# A nanobody against a PadR family regulator

A tyrosine stands on one helix of our target, a PadR family transcriptional regulator, offering a ring to lean on and a hydroxyl for hydrogen bonding. Nearby lie charged side chains and a loop running between strands.

Target sequence: MDATQLLKGVLDAAVLAVVQREDGYGYDVVRRLRDAGLAEVGDASVYGTLRRLYAAGALSTYVVPSEGGPHRKYYSITPAGHELLGEQRAGWEQFSQTLTRLIAPSASAEAGPGSVTTPAPAPGSTPAPPPDPMSASAARTPEGADA

Starting nanobody: QVQLQESGGGLVAAGGSLRLSCAASGNILIFNVMGWYRQAPGKERELVASISYDGSTNYADSVKGRFTISRDNAKNTVYLAMASLKPEDTAVYYCAADLYDGYPPPELPEEDVDYWGQGTQVTVSS

Predicted structure:
Amino acid sequence: MDATQLLKGVLDAAVLAVVQREDGYGYDVVRRLRDAGLAEVGDASVYGTLRRLYAAGALSTYVVPSEGGPHRKYYSITPAGHELLGEQRAGWEQFSQTLTRLIAPSASAEAGPGSVTTPAPAPGSTPAPPPDPMSASAARTPEGADA
Amino acid sequence: QVQLQESGGGLVAAGGSLRLSCAASGNILIFNVMGWYRQAPGKERELVASISYDGSTNYADSVKGRFTISRDNAKNTVYLAMASLKPEDTAVYYCAADLYDGYPPPELPEEDVDYWGQGTQVTVSS
Repeated sequence: MDATQLLKGVLDAAVLAVVQREDGYGYDVVRRLRDAGLAEVGDASVYGTLRRLYAAGALSTYVVPSEGGPHRKYYSITPAGHELLGEQRAGWEQFSQTLTRLIAPSASAEAGPGSVTTPAPAPGSTPAPPPDPMSASAARTPEGADA
Repeated sequence: QVQLQESGGGLVAAGGSLRLSCAASGNILIFNVMGWYRQAPGKERELVASISYDGSTNYADSVKGRFTISRDNAKNTVYLAMASLKPEDTAVYYCAADLYDGYPPPELPEEDVDYWGQGTQVTVSS
């Protein structure tokens, strides 16, 4: 499955999750997304998402001085951003559980009478969702040069 | 609170020159890209020119060769020298600036502007 297509549906949640873990400036968010395994995420997509989330009140910004260069704009998640992330996480969990069930291989090929079937879960039991597609390799990328 | 203040606008005959200045009050911010937008009556606001902290410049095609942007980081000031002015250059000119976001500076897209000036009128008579 093309990770780029999956990302189009969930980039807001990915950006909010990165910023929730630690405040960052724009390129820092790009780097963290790529380090988490979203290696093909485009810079323009991330900056557009940050701008949209800021305009929606899900992110706020503050200024950090830089010695000998331009001051930096950092992003921080707001209470509205936490709420939005929670909603998107829940929606992803439901969607991914449904999709995993639909595309999972059948318990066994039809081999005839006597085939062992996996017992259906009892009410109140749910199959584990698939791994979050945002699970990352541990690869680290150096930050760009400061101005 | 940081405020951008333009000066140097006015009325000028076609073929003439003007020099716009924009100074930031509150000198506690060092901007990444500074620049100029303009808006003519009935038109969308458009980028005229921008200059990064390191001196890299960008110009709209309509002003290349006639306008020169420069900046004085010590004075926290950006300038737009406008020569060979034409009636179509008539507009309100806005100073604009952004903050550093970790990238080599791109163009100064309108949606990325963090601080705007109040605008100064430039009128070029035929």

Numbering is sequential along each chain, without an antibody scheme. All structures and binding outcomes here are computed, and none is measured. Each step changes the binder and is compared with the incumbent, the best design so far.

## CDR3 and the target's helices

Will changing Tyr103 to Ser and Asp114 to Gln make the nanobody bind worse? Yes, the prediction is worse. Tyr103 rests on the target's Asp43 and Tyr47, and Asp114 forms a salt bridge with its Lys73. Without that ring and charge, no reliable pose emerges, and either loss could be responsible.

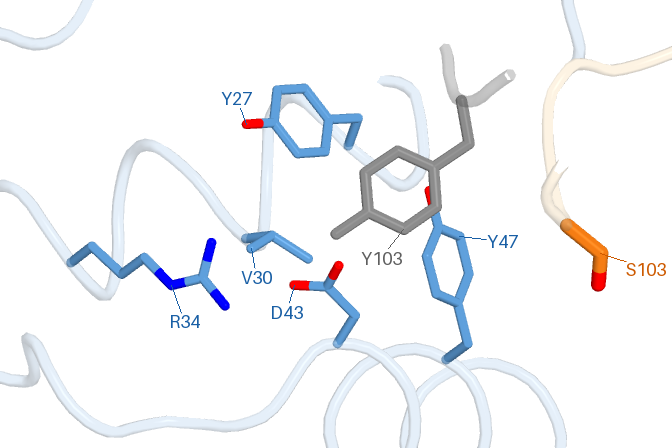
Tyr103 to Ser near the target's Tyr27, Asp43 and Tyr47, with the old side chain gray, the new one orange and target residues blue. In every panel, a dashed line is a polar contact in that particular model; the text goes by what most predictions agree on, which may be fewer bonds.

Do Leu29 to Pro and Asp112 to Leu loosen the binder's hold? No, the predicted hold becomes far firmer, and this variant is our new incumbent. The pose shifts, and position 29 moves from the target's Val63 to its His71. Position 112 trades a salt bridge with the target's Arg51 for packing on Tyr47, plausibly a good surface for leucine. The binder's Leu99 and Tyr100 also reach the target's Val63 and Tyr25, respectively. Neither change can claim the credit alone.

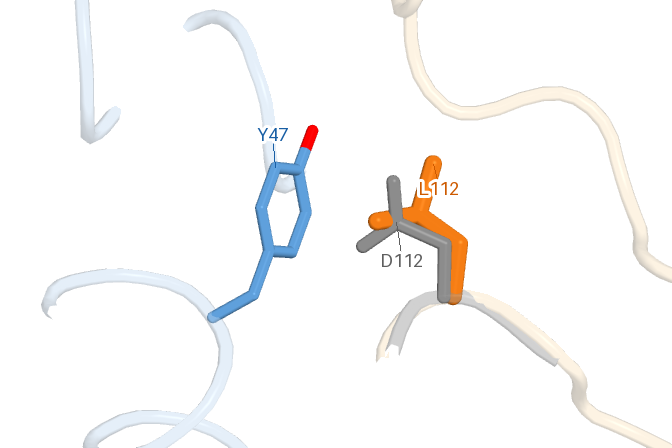
Asp112 to Leu beside the target's Tyr47.

## Along the target's strands and loop

Does Leu99 to Lys enhance affinity, reduce it or leave it alone? It sharply reduces predicted affinity. Leu99 lies against the target's Val63 and Lys73, whereas the lysine variant has no dependable pose. A positive charge probably suits neither the greasy valine nor the like-charged lysine.

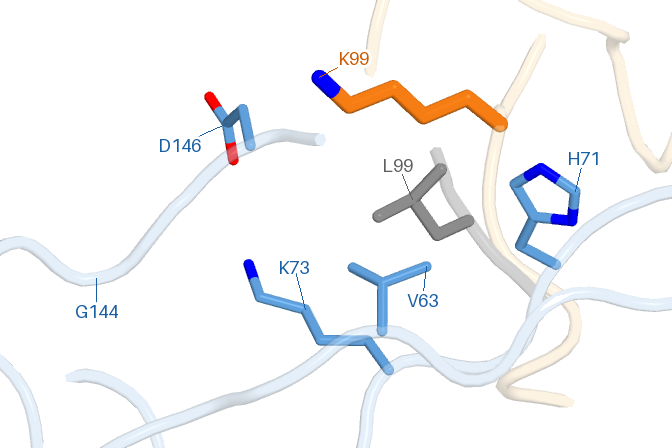
Leu99 to Lys near the target's Val63, His71 and Lys73.

Which way does binding move with Pro29 to Ile, Tyr100 to Arg and Asp101 to Gly? Far downward, in the model. Tyr100 pairs its backbone with the target's His71 and Lys73, while Asp101 hydrogen-bonds to the target's Tyr47 and Tyr27 backbone. Arg100 instead takes over the Tyr27 bond and leans on Tyr47, and Ile29 and Gly101 only graze the target. CDR3 appears to have slipped out of register.

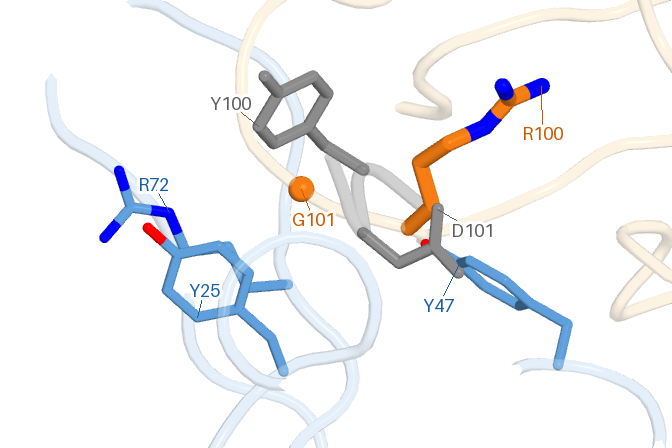
Tyr100 to Arg and Asp101 to Gly near the target's Tyr25, Tyr47 and Arg72.

With Leu99 to Gln, Leu112 to Val and Tyr115 to Phe, is the binder less sticky? Yes, it is expected to be. Val112 still meets the target's Tyr47, and position 115 had little contact to lose. Polar Gln99, however, leaves the target's Val63, and the binder's Ile30 loses its grip on the target's Pro70 and His71. Those losses may explain the decline.

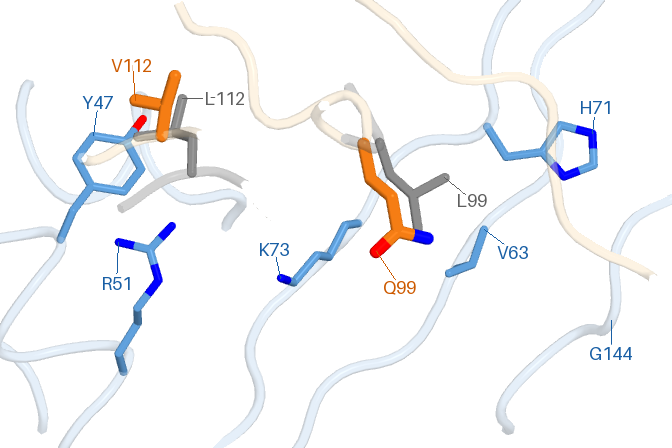
Leu99 to Gln and Leu112 to Val with the target's Tyr47, Val63 and Lys73.

Will Asn32 to Val bind the target worse? Yes, far worse by prediction. Both side chains touch the target's Pro70, although the binder's distant Glu111 loses its packing on the target's Ala44 and Tyr47. The local contacts do not explain so large a drop.

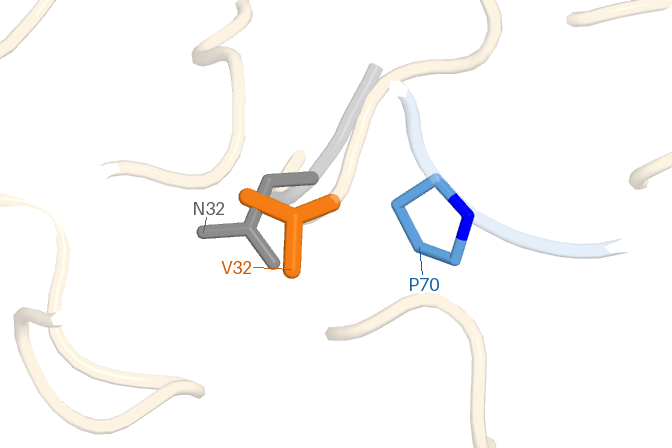
Asn32 to Val beside the target's Pro70.

Do Gly102 to Arg, Glu111 to Ser and Asp114 to Tyr weaken the hold? Yes, the modelled hold is greatly reduced. The variant has no trustworthy pose. It puts bulk where glycine skims the target's Tyr25 and Tyr27, shortens a side chain lying on its Ala44 and Tyr47, and removes the charge paired with its Lys73. Any of these could hurt.

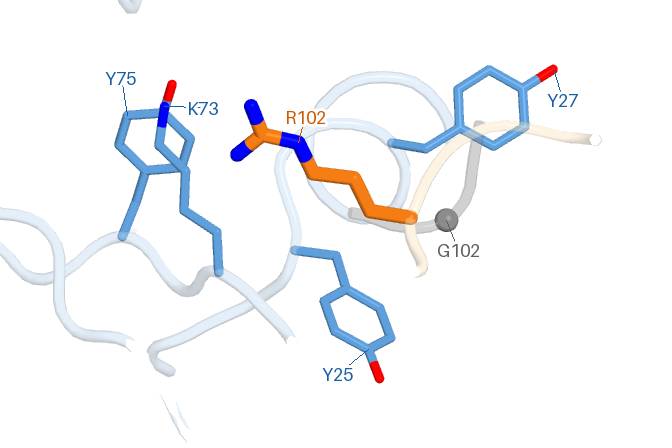
Gly102 to Arg near the target's Tyr25 and Tyr27.

How should we classify Tyr53 to Ile, Tyr100 to Phe and Tyr115 to His? As affinity-reducing, by computation. Phe100 keeps the tyrosine's packing and backbone bonds and adds the target's Pro70. Ile53 keeps Pro70 but loses the target's Gly69, and His115 makes no lasting contact. These modest differences single out no cause.

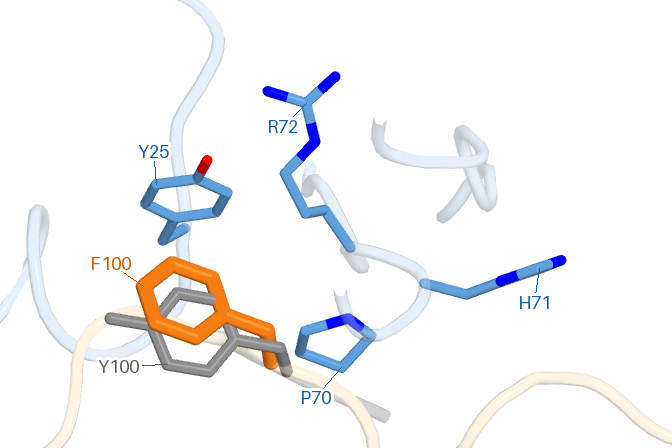
Tyr100 to Phe among the target's Tyr25, Pro70, His71 and Arg72.

Where does binding go with Pro29 to Ala, Asn32 to Arg and Asp114 to Tyr? The prediction falls steeply. Residues touching the target's His71, Pro70 and Lys73 are replaced at once, and no pose is convincing. Every variant lacking Asp114 has fared this way, which hints that its salt bridge matters, though it never changes alone.

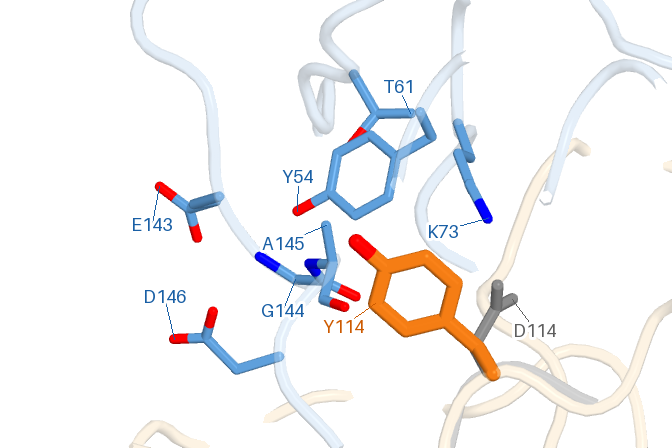
Asp114 to Tyr near the target's Lys73 and Glu143.

Does Tyr53 to Gln make the binder less sticky? No, it is predicted to be about equally sticky, so the incumbent stays. Glutamine keeps the target's Gly69 and gives up Pro70, which the binder's Tyr100 now touches. This CDR2 position apparently does not require a ring.

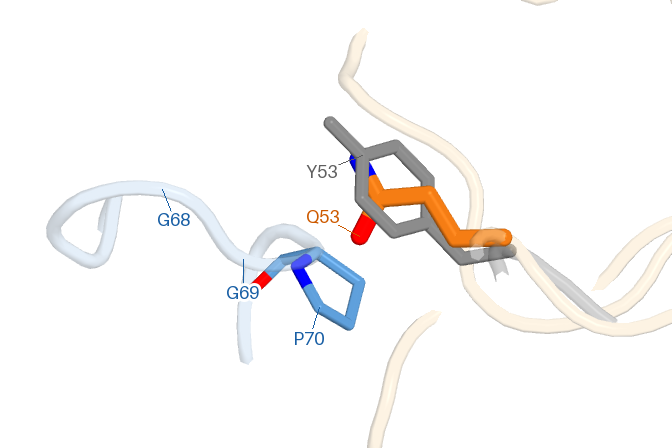
Tyr53 to Gln beside the target's Gly68, Gly69 and Pro70.

Will Tyr100 to Met with Gly102 to Ala bind worse? Yes, much worse in the model. Tyr100 packs on the target's Tyr25 and Arg72, but this variant cannot be placed with confidence. Flexible methionine may be a poor substitute for a flat ring, or the loop may need glycine's freedom at 102.

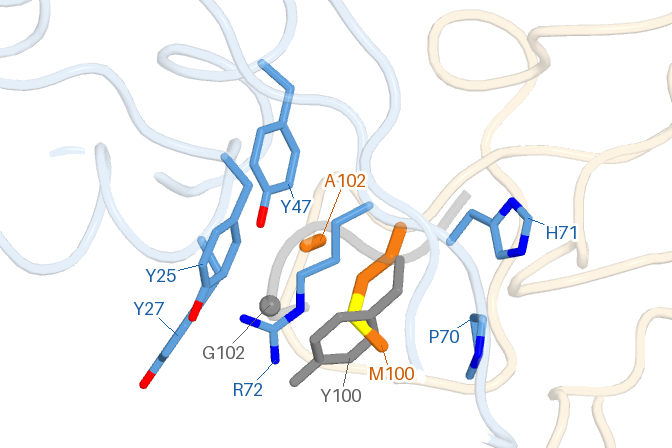
Tyr100 to Met and Gly102 to Ala near the target's Tyr25, Tyr27 and Arg72.

Does Leu99 to Val reduce the hold? No, the computed hold is about the same, and we keep leucine. Valine retains the target's Val63 and Lys73 and adds His71 and Arg72, while the binder's Asn32 leaves the target's Pro70. A smaller hydrophobic side chain seems to serve, but touching more residues need not bring a gain.

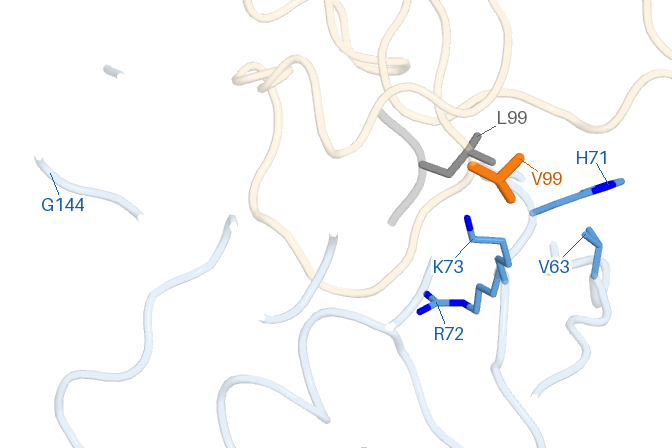
Leu99 to Val among the target's Val63, His71, Arg72 and Lys73.

Are Pro29 to Leu, Leu99 to Asp and Leu112 to Glu together enhancing, reducing or neutral? They strongly reduce predicted affinity. No credible pose remains. Acids replace the leucines that cover the target's Val63 and Tyr47, and burying charge there is probably costly, though position 29 may contribute too.

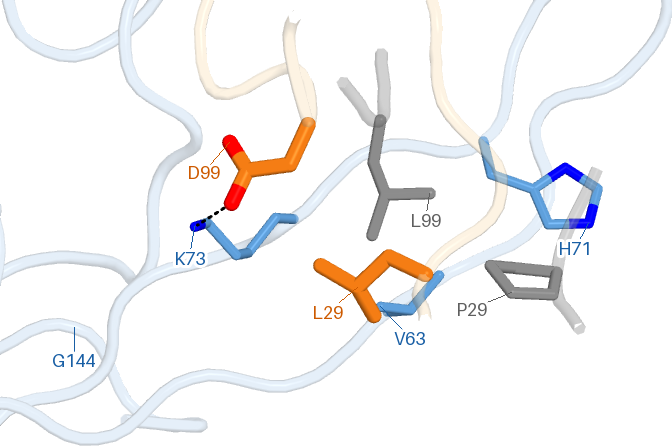
Pro29 to Leu and Leu99 to Asp near the target's Val63, His71 and Lys73.

Which direction does binding take with Pro29 to Phe, Ser56 to Asn and Leu99 to Ile? Upward, by prediction, and all three changes enter the incumbent. Phe29 spans the target's Val63 and His71, where proline reached only His71. Ile99 touches the same residues that valine did, and position 56 has no steady contact before or after. Fuller hydrophobic cover around the target's Val63 is a plausible reason, but no change is isolated.

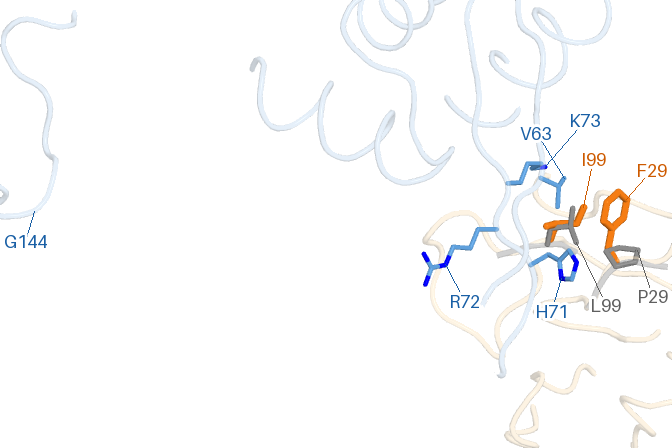
Pro29 to Phe and Leu99 to Ile by the target's Val63, His71, Arg72 and Lys73.

## The helical face around the target's Tyr47

With Glu111 to Phe, does the binder become less sticky? No, it is predicted to be stickier, and becomes the incumbent. The ring keeps glutamate's contacts with the target's Ala44 and Tyr47 and extends to Asp43. The binder's Tyr103, Pro104 and Val113 gain contacts with the target's Asp43, Tyr27 and Arg51, respectively. A broad, uncharged ring probably suits this surface better than an acid near Asp43.

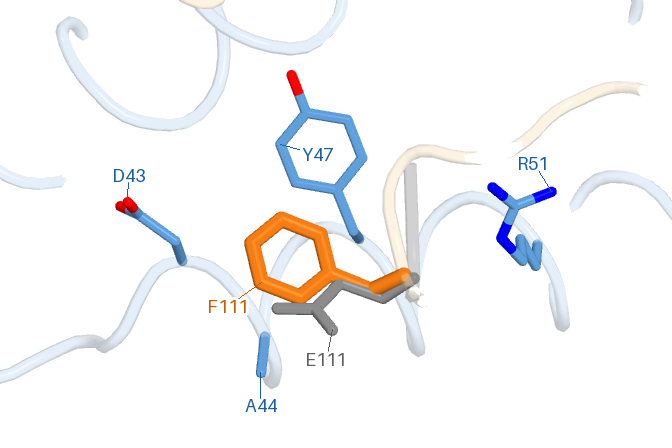
Glu111 to Phe with the target's Asp43, Ala44, Tyr47 and Arg51.

Will Phe111 to Asp bind worse? Yes, the prediction is far worse. Aspartate keeps the target's Ala44 and a backbone hydrogen bond to its Arg51, but loses Asp43 and Tyr47. The contacts just gained by the binder's Tyr103 and Pro104 also vanish. It is probably too short to cover the target's tyrosine, and may be repelled by Asp43.

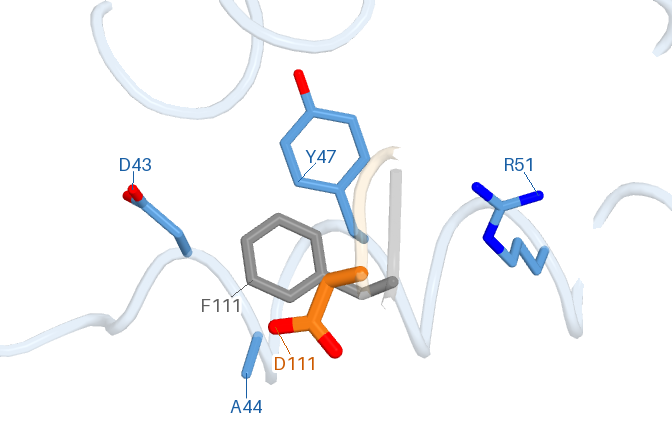
Phe111 to Asp with the target's Asp43, Ala44, Tyr47 and Arg51.

## What the target wants

The best design carries Phe29, Asn56, Ile99, Phe111 and Leu112. Its modelled interface is confident, and its predicted binding is far better than at the start.

Final nanobody: QVQLQESGGGLVAAGGSLRLSCAASGNIFIFNVMGWYRQAPGKERELVASISYDGNTNYADSVKGRFTISRDNAKNTVYLAMASLKPEDTAVYYCAADIYDGYPPPELPEFLVDYWGQGTQVTVSS

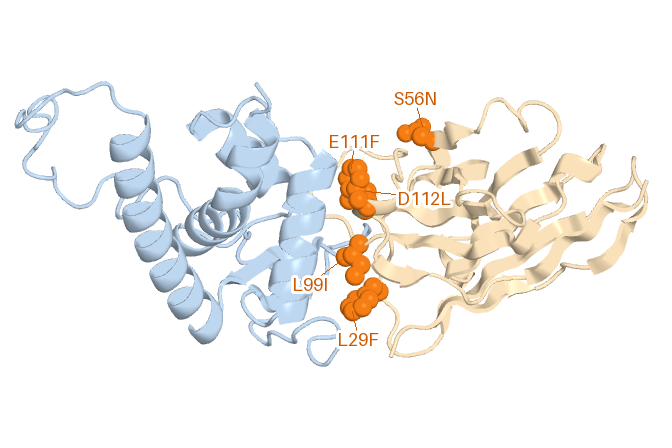
The final complex, with the target pale blue, the binder pale orange and side chains that differ from the start as orange spheres.

The predictions favor hydrophobic cover on two patches: Phe29 and Ile99 over the target's Val63 and His71, and Phe111 and Leu112 over its Tyr47. The evidence is most direct at binder positions 99 and 111, where changes were tested alone.

Around these patches, the binder's Ile30 and Tyr100 pair their backbones with the target's His71, and Tyr100 also with Lys73. The models favor keeping a ring at 100, along with Asp101, Gly102, Tyr103 and the Asp114 salt bridge to the target's Lys73, though these were only changed in combinations. Binder position 53 accepts glutamine.

The predictions argue against charge at binder position 99, an acid at 111 and probably 112, and valine in place of Asn32.